Client: An arginine on one of my target's helices sits among acidic and aromatic side chains of an antibody Fv. The target is a DUF4440 domain-containing protein from Paracoccus, possibly just one domain of it.

The target sequence: MADELWREEREFWLAGVAEAARKLDGSCLMAFASKGIMNRAAVVAALQSAPRWQEVTLADRASIETDEVCVLAYHATARRAGADTYRALCTTTWIRRAGDWRILQHQQTPV

The starting Fv: VH: QVQLQESGAEVMKPGASVKISCKATGYSLTYDYMEWVKQRPGHGLEWIGEIYPEEGTIYYNEKFKGKATFTADTSSNTAYMQLSSLTSEDSAVYYCARLRISGYYWGQGTTLTVSS VL: DIELTQSPATLSVTPGDSVSLSCRASQSINVNLHWYQQKSHESPRLLIKYVDSLLSGIPSRFSGSGSGTDFTLSINSVETEDFGMYFCQQRNVLPFTFGGGTKLEIK

Folding the sequences together gives this model.
Amino acid sequence: MADELWREEREFWLAGVAEAARKLDGSCLMAFASKGIMNRAAVVAALQSAPRWQEVTLADRASIETDEVCVLAYHATARRAGADTYRALCTTTWIRRAGDWRILQHQQTPV
Amino acid sequence: QVQLQESGAEVMKPGASVKISCKATGYSLTYDYMEWVKQRPGHGLEWIGEIYPEEGTIYYNEKFKGKATFTADTSSNTAYMQLSSLTSEDSAVYYCARLRISGYYWGQGTTLTVSS
Amino acid sequence: DIELTQSPATLSVTPGDSVSLSCRASQSINVNLHWYQQKSHESPRLLIKYVDSLLSGIPSRFSGSGSGTDFTLSINSVETEDFGMYFCQQRNVLPFTFGGGTKLEIK
Repeated sequence: MADELWREEREFWLAGVAEAARKLDGSCLMAFASKGIMNRAAVVAALQSAPRWQEVTLADRASIETDEVCVLAYHATARRAGADTYRALCTTTWIRRAGDWRILQHQQTPV
Repeated sequence: QVQLQESGAEVMKPGASVKISCKATGYSLTYDYMEWVKQRPGHGLEWIGEIYPEEGTIYYNEKFKGKATFTADTSSNTAYMQLSSLTSEDSAVYYCARLRISGYYWGQGTTLTVSS
Repeated sequence: DIELTQSPATLSVTPGDSVSLSCRASQSINVNLHWYQQKSHESPRLLIKYVDSLLSGIPSRFSGSGSGTDFTLSINSVETEDFGMYFCQQRNVLPFTFGGGTKLEIK
């Protein structure tokens, strides 16, 4: 279960906008240093306006999981053509809704 | 445990309509996308479109607008695709599929033959 | 729509051979490229997602590489159960298009 969500987490960084949006709970909230606090609609709009990551590594992994909630914490290192390597400490809260997992919360803290 | 069971093969005359069913077990189709795919020999796989039943969101590939109509019955956990104004080019195998990152599941396929 | 061109159309090989199948996209799809296997009279089966991530239960002789527009599925030491059709699919933008397929057949 946690192993599956670690794969889903990596795929969220890499996925195209349509696939990334499907991972988001309707009540999703995200926080980014440069973008502030965003609801689901704002996250989708932001994904549409920026290049997607080409590579990402999730290091220093920690997770806490119950039947309904899984919190992931990790150090992300991400790359894309024409940009410096991006590093951030991240948290993501996955929740189980009606038979499948969705992202309820995500935060990136650049380091 | 996720399983998609499609309705049986159909033989139809040109100009008719047909409704293919896809019953889901092991999850609720209400809260996930159901995708439909067409396969003809020589044409490979064609993505027809998708339905998200909770919000009533539907996307049709432009090639299939007016040909395919998606519905879902949440009480029976069954998705449907209706194909209208059938021609010989509609002869194919049709799949329902749940193509999610956490699991990729295909129905067994429904063979449609349209002949005069 | 994004067009995926698979080549070659047919590969004839002997069990034990190693092969590479190509998928080329008409525009960049980053790493949103997925590979399916389809045997005669069966539904497609997903082998690899996001270029190189093997699904559970898929033999390690399968691997994938590429990014942007040029992608490869490799099978190291083909086994008799590997013969069939192989399709790539992009899921970067709607509609989620498939390639035309490569037939892997016994020589």

How do they meet?

Consultant: That arginine is R22. Antibody residues carry H: or L: for the heavy or light chain, target residues have no prefix, and numbering is sequential along each chain. Every structure and outcome here reflects how a prediction model sees the interface, and none is a laboratory measurement.

R22 forms salt bridges with H:E35 and H:E50 and lies against H:Y33 and L:F96. The heavy chain also reaches the stretch from A98 to R102, while the light chain covers E11, L14, A15, A18 and E19 and extends to Q54. Each trial is compared with the best design so far, the parent sequence.

Client: What does H:S28T/H:S102G do?

Consultant: The pair is predicted to be advantageous and is carried forward. Neither H:S28 nor H:T28 has a steady contact, and glycine removes the faint touch of H:S102 on E4 and D100. Elsewhere, H:Y52 gains a hydrogen bond to R102, as does H:R100 to the R22 backbone. The benefit may be indirect, and neither substitution can be credited alone.

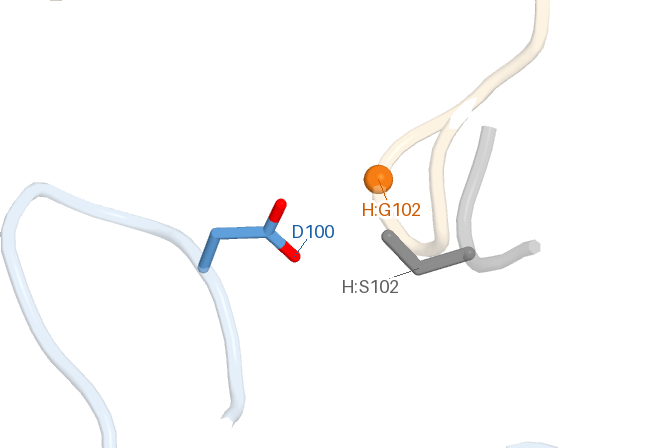
H:S102G near D100, with the old binder overlaid on the new pose, the old side chain gray, the new residue orange and the target blue. Dashes in these pictures mark polar contacts in a single prediction; the text goes by what most predictions agree on, which may be fewer bonds.

Client: What about L:S53G, in CDR-L2?

Consultant: Predicted binding is far weaker, so serine stays. L:S53 only grazes R7, yet the variant cannot be placed reliably on the target. So slight a contact doesn't explain the loss, though glycine may make the loop too flexible.

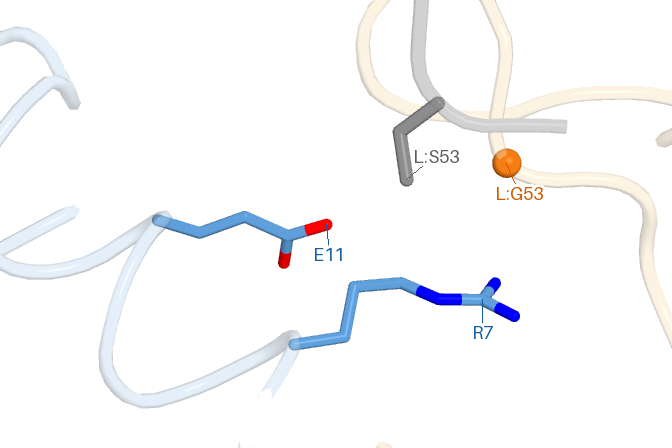
L:S53G with target residues R7 and E11.

Client: How does H:R100F fare in CDR-H3?

Consultant: By the model, it is much less likely to bind. The arginine makes a salt bridge with D100 and a hydrogen bond to the R22 backbone, despite the like charge of R102 nearby. Phenylalanine's side chain can supply neither, which may be why no dependable pose emerges.

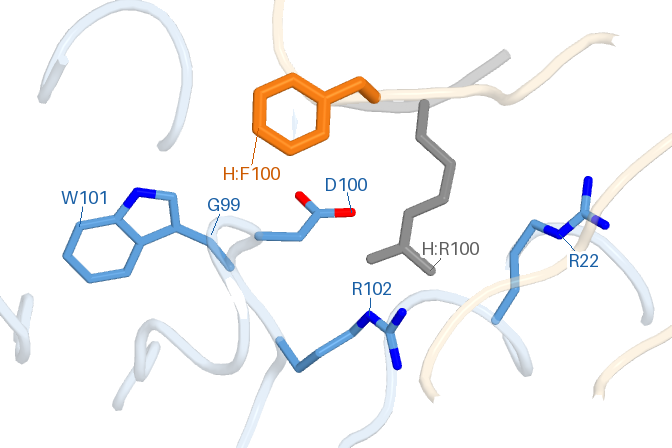
H:R100F beside R22, D100, W101 and R102.

Client: And L:V31L, in CDR-L1?

Consultant: It is predicted to be severely damaging. Valine rests against L14, and with leucine the complex becomes uncertain. Both are hydrophobic, so I infer that shape matters: the short, branched valine may fit where a longer side chain cannot.

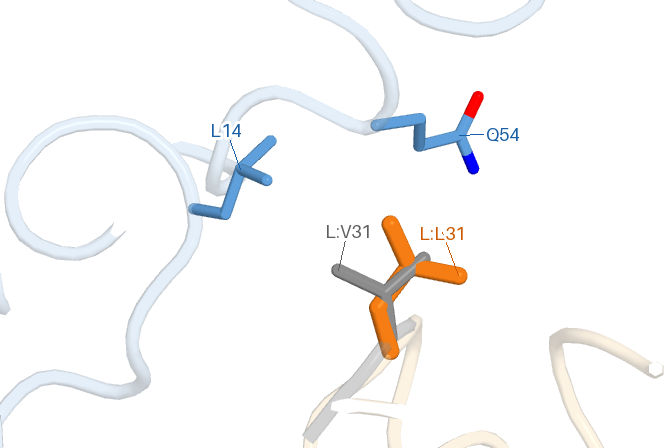
L:V31L with L14 and Q54.

Client: What happens next door with L:N30Y?

Consultant: Predicted binding is stronger, and L:Y30 joins the parent sequence. Asparagine hydrogen-bonds to the W53 backbone and touches Q54, whereas tyrosine lies across P51, R52 and Q54. The ring's broad surface seems to outweigh the loss of that bond and of the one between H:Y52 and R102.

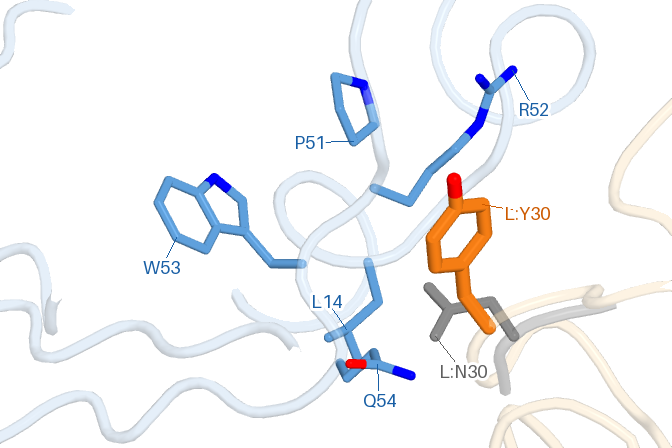
L:N30Y beside P51, R52, W53 and Q54.

Client: How does H:R100T/L:Y50S compare?

Consultant: This variant is far less likely to bind, by the model, and is set aside. In the parent sequence, H:R100 now only brushes D100, while L:Y50 covers E11, L14 and A15. The variant has no trustworthy pose. The shorter side chains may fail to reach the target, but the trial can't separate their effects.

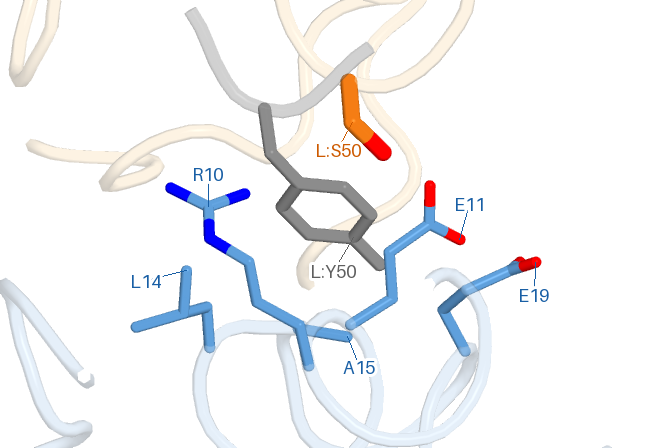
L:Y50S with E11, L14 and A15.

Client: What of H:Y31F/L:Y30I?

Consultant: Predicted binding is weaker, so both tyrosines remain. H:F31 preserves the contact with A98 and the backbone hydrogen bond to R102. L:I30 still meets R52 and Q54 but loses P51. That points tentatively to the light chain substitution, though it isn't tested alone.

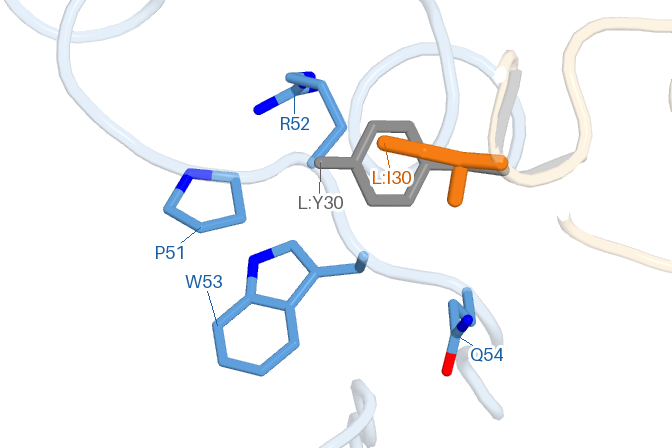
L:Y30I alongside P51, R52, W53 and Q54.

Client: Does H:E50D change anything?

Consultant: It is predicted to be tolerated, with no clear gain, so glutamate stays. The shorter aspartate still forms the salt bridge to R22, suggesting that either acid serves. Elsewhere, H:Y52 regains its hydrogen bond to R102 while H:Y31 loses its own, and L:K49 loses its bridge to E8 and its packing against E11.

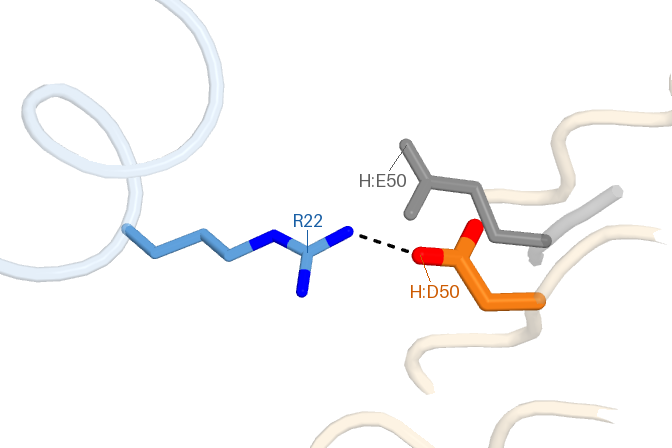
H:E50D next to R22.

Client: What comes of L:N92D, in CDR-L3?

Consultant: By the model, the design is more likely to bind, and L:D92 is kept. Both side chains only skim G16, V17 and R52. H:R100 settles against D100, while L:S53 loses a hydrogen bond to R10 and L:F96 loses contact with R22. These shifts don't clearly explain the gain, although a negative charge near R52 could attract it without close contact.

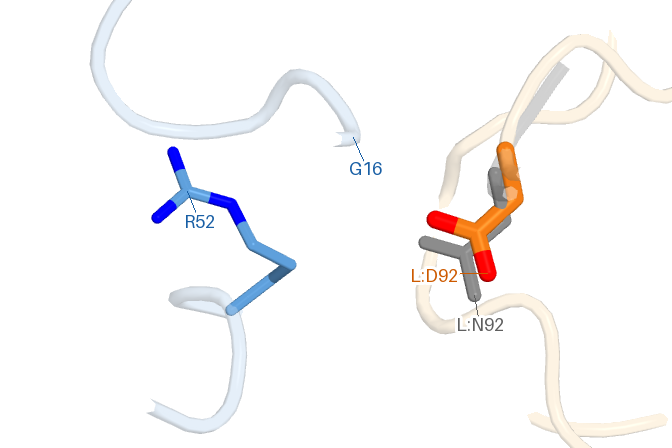
L:N92D with G16 and R52.

Client: And H:I101T, in CDR-H3?

Consultant: Predicted binding is about the same, and the parent sequence keeps isoleucine. H:I101 touches E4, E8 and W101, while the smaller, more polar threonine reaches only E8. The extra packing appears dispensable in this background.

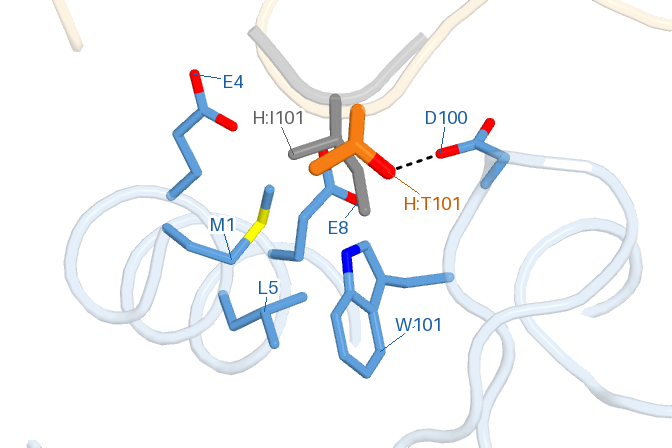
H:I101T among E4, L5, E8 and W101.

Client: How about L:R91H/L:L94F?

Consultant: Together they are predicted to be highly damaging, and neither is kept. L:R91 lies against E19 and forms a salt bridge with it, and L:L94 sits on A18. The variant's placement is unreliable. Mostly neutral histidine could forfeit the bridge, or phenylalanine could crowd A18, or both.

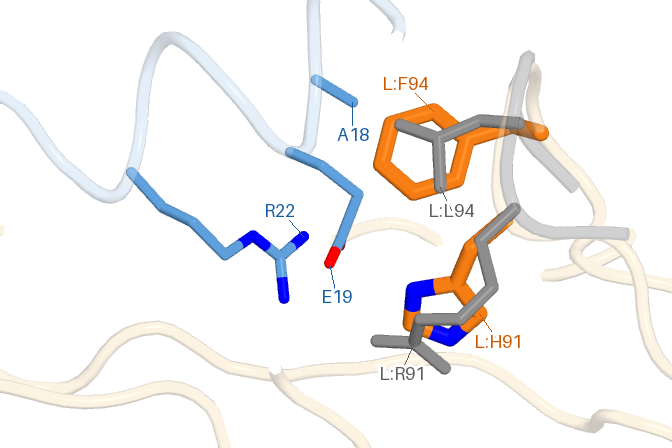
L:R91H/L:L94F near A18, E19 and R22, with the variant overlaid on the earlier design's pose.

Client: What does H:G102S/L:Y50M give?

Consultant: It gives stronger predicted binding and becomes the parent sequence. The restored H:S102, like glycine, hardly reaches E4. L:M50 keeps tyrosine's contacts with E11 and L14 but not A15. H:I101 gains packing against L5 and a backbone hydrogen bond to D100. Meanwhile, L:V31 leaves Q54, L:N32 loses its bond to G16, and L:K49 stops packing against E11. Flexible methionine may let the Fv settle differently, but the credit belongs to the pair.

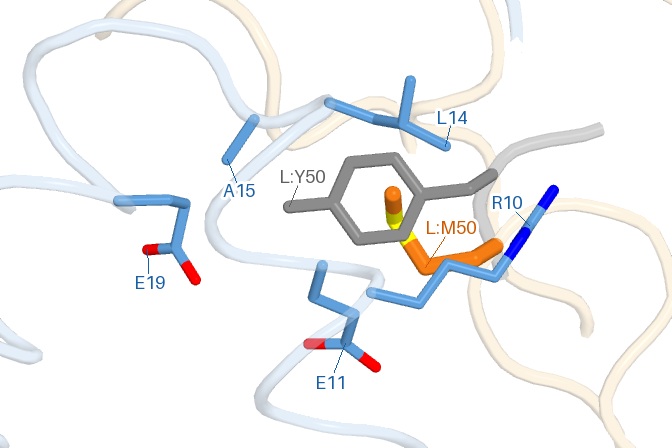
L:Y50M beside E11, L14 and A15.

Client: What happens with H:R100K/L:M50Y?

Consultant: The model makes this design less likely to bind, so it is dropped. Lysine keeps the positive charge but loses arginine's hold on D100. Tyrosine recovers A15, and light chain contacts with P51, Q54 and G16 return, while H:I101 loses L5 and its bond to D100. A looser grip around D100 may be the cost, though either substitution could contribute.

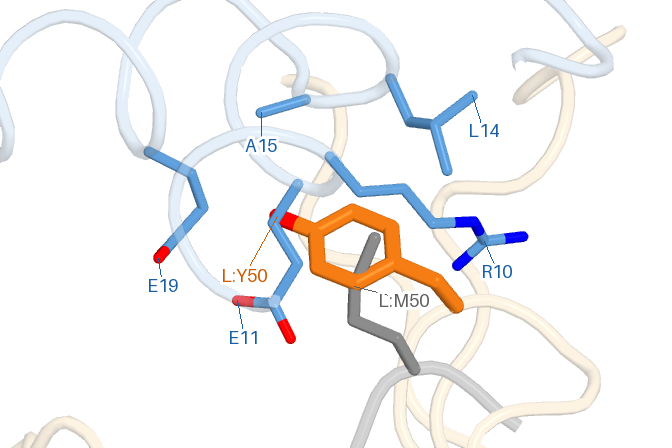
L:M50Y with E11, L14 and A15.

Client: And L:D92H?

Consultant: Predicted binding is much weaker, so aspartate stays. In the current parent sequence, L:D92 forms a salt bridge with R52. Histidine merely brushes G16 and V17, L:Y30 also loses R52, and H:I101 loses L5 and its bond to D100. L:N32 regains its bond to G16, apparently too little to compensate. Since aspartate outdoes both asparagine and histidine, negative charge is probably what suits this spot.

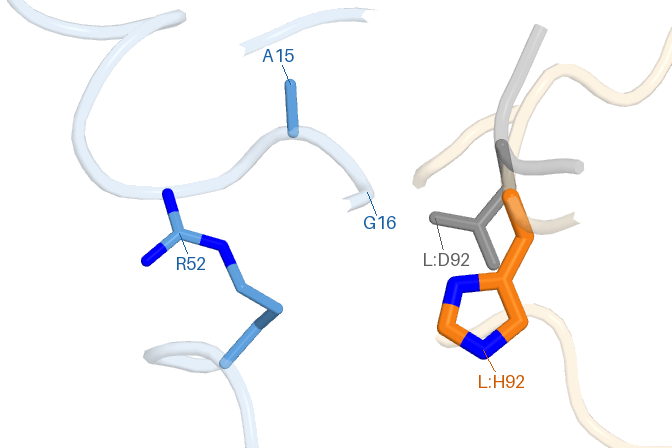
L:D92H near A15, G16 and R52.

Client: What is the effect of H:Y52F, in CDR-H2?

Consultant: Predicted binding is essentially unchanged, and tyrosine is retained. Removing the hydroxyl removes the hydrogen bond to R102 and leaves the ring without a lasting contact. That bond comes and goes in other trials too, which suggests it contributes little.

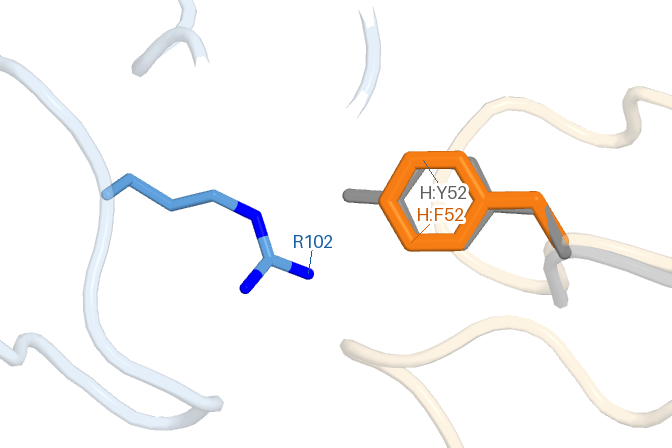
H:Y52F beside R102.

Client: How does L:N32A do?

Consultant: It is predicted to be damaging and isn't adopted. Asparagine hydrogen-bonds to the L14 backbone and rests on A15. Alanine does neither, and the bond from L:S53 to R7 also disappears. The amide probably helps anchor CDR-L1 to exposed target backbone, which a methyl group cannot do.

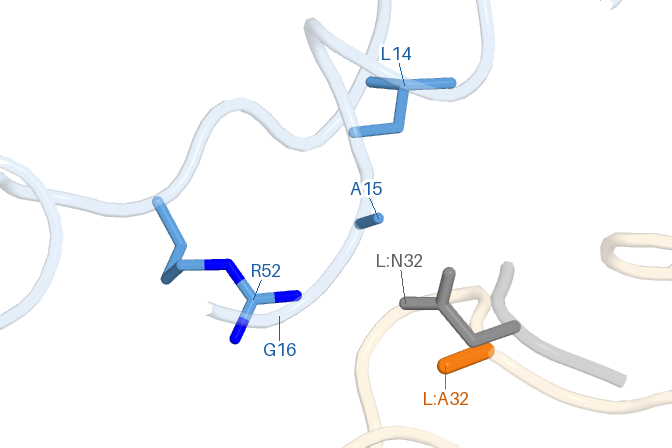
L:N32A with L14, A15 and G16.

Client: And the combination H:I101T/L:N32A?

Consultant: Predicted binding is weaker, leaving the parent sequence as it is. Threonine keeps E8 but gives up L5, W101 and the backbone bond to D100. Alanine again loses L14 and A15, and L:S53 loses R7, although L:M50 picks up A15. L:N32A could account for the decline, since it is damaging alone and H:I101T is tolerated in an earlier background.

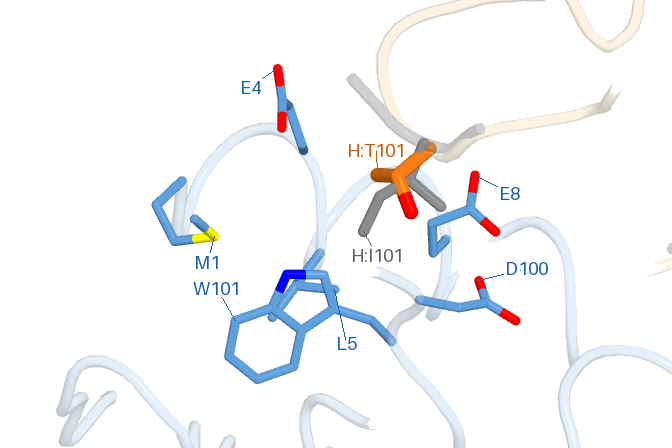
H:I101T near L5, E8, D100 and W101.

Client: What about H:R100K/L:F96L?

Consultant: That design is far less likely to bind, by the model, and isn't carried forward. Lysine touches D100 without arginine's salt bridge. Leucine keeps A18 but loses the phenylalanine ring's contacts with E19 and R22. H:Y33 and H:E55 now reach R40, while H:Y52 loses R102, H:I101 loses L5 and L:S53 loses R7. The Fv seems to shift, and neither substitution can be blamed separately.

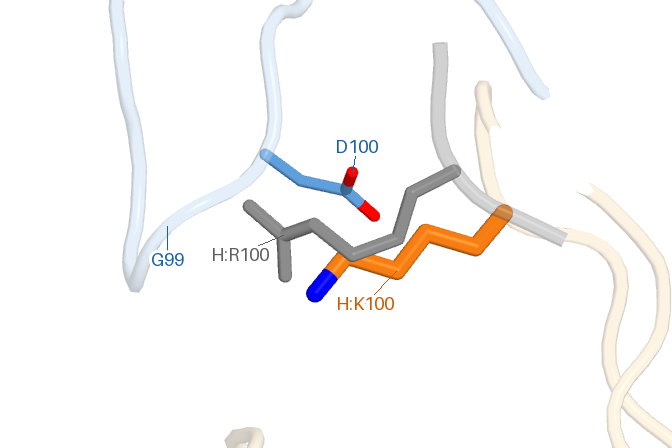
H:R100K beside G99 and D100.

Client: Which design comes out best overall?

Consultant: The one carrying H:S28T/L:N30Y/L:Y50M/L:N92D, with H:S102 back as it began. Its predicted binding is far stronger than the starting Fv's, and its interface is modelled with confidence.

Its sequence: VH: QVQLQESGAEVMKPGASVKISCKATGYTLTYDYMEWVKQRPGHGLEWIGEIYPEEGTIYYNEKFKGKATFTADTSSNTAYMQLSSLTSEDSAVYYCARLRISGYYWGQGTTLTVSS VL: DIELTQSPATLSVTPGDSVSLSCRASQSIYVNLHWYQQKSHESPRLLIKMVDSLLSGIPSRFSGSGSGTDFTLSINSVETEDFGMYFCQQRDVLPFTFGGGTKLEIK

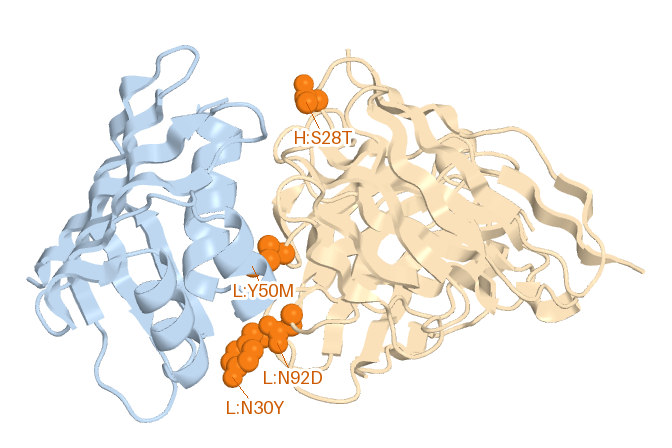
The whole final complex, with the target pale blue, the binder pale orange and the side chains that differ from the start as orange spheres.

Client: So what does this target want from a binder?

Consultant: The predictions favor matched charges around a closely fitted patch at L14, A15 and A18. Near R52, they favor an aromatic ring at L:Y30 and an acid at L:D92. At D100 they favor H:R100: every variant replacing it fares worse, although only phenylalanine is tried alone. Around L14, they favor compact L:V31 and the amide of L:N32, along with a sizeable side chain such as L:M50, whose advantage appears together with H:S102.

R22 takes either acid in place at H:E50 and lies against H:Y33 and L:F96, while L:R91 pairs with E19 and L:L94 covers A18. The evidence for keeping those CDR-L3 residues comes only from paired substitutions. There appears to be more freedom at H:Y52 and H:I101.

The predictions argue against leucine for L:V31, alanine for L:N32, histidine for L:D92 and phenylalanine for H:R100. They also argue against glycine for L:S53, where even a residue with little direct contact can matter greatly.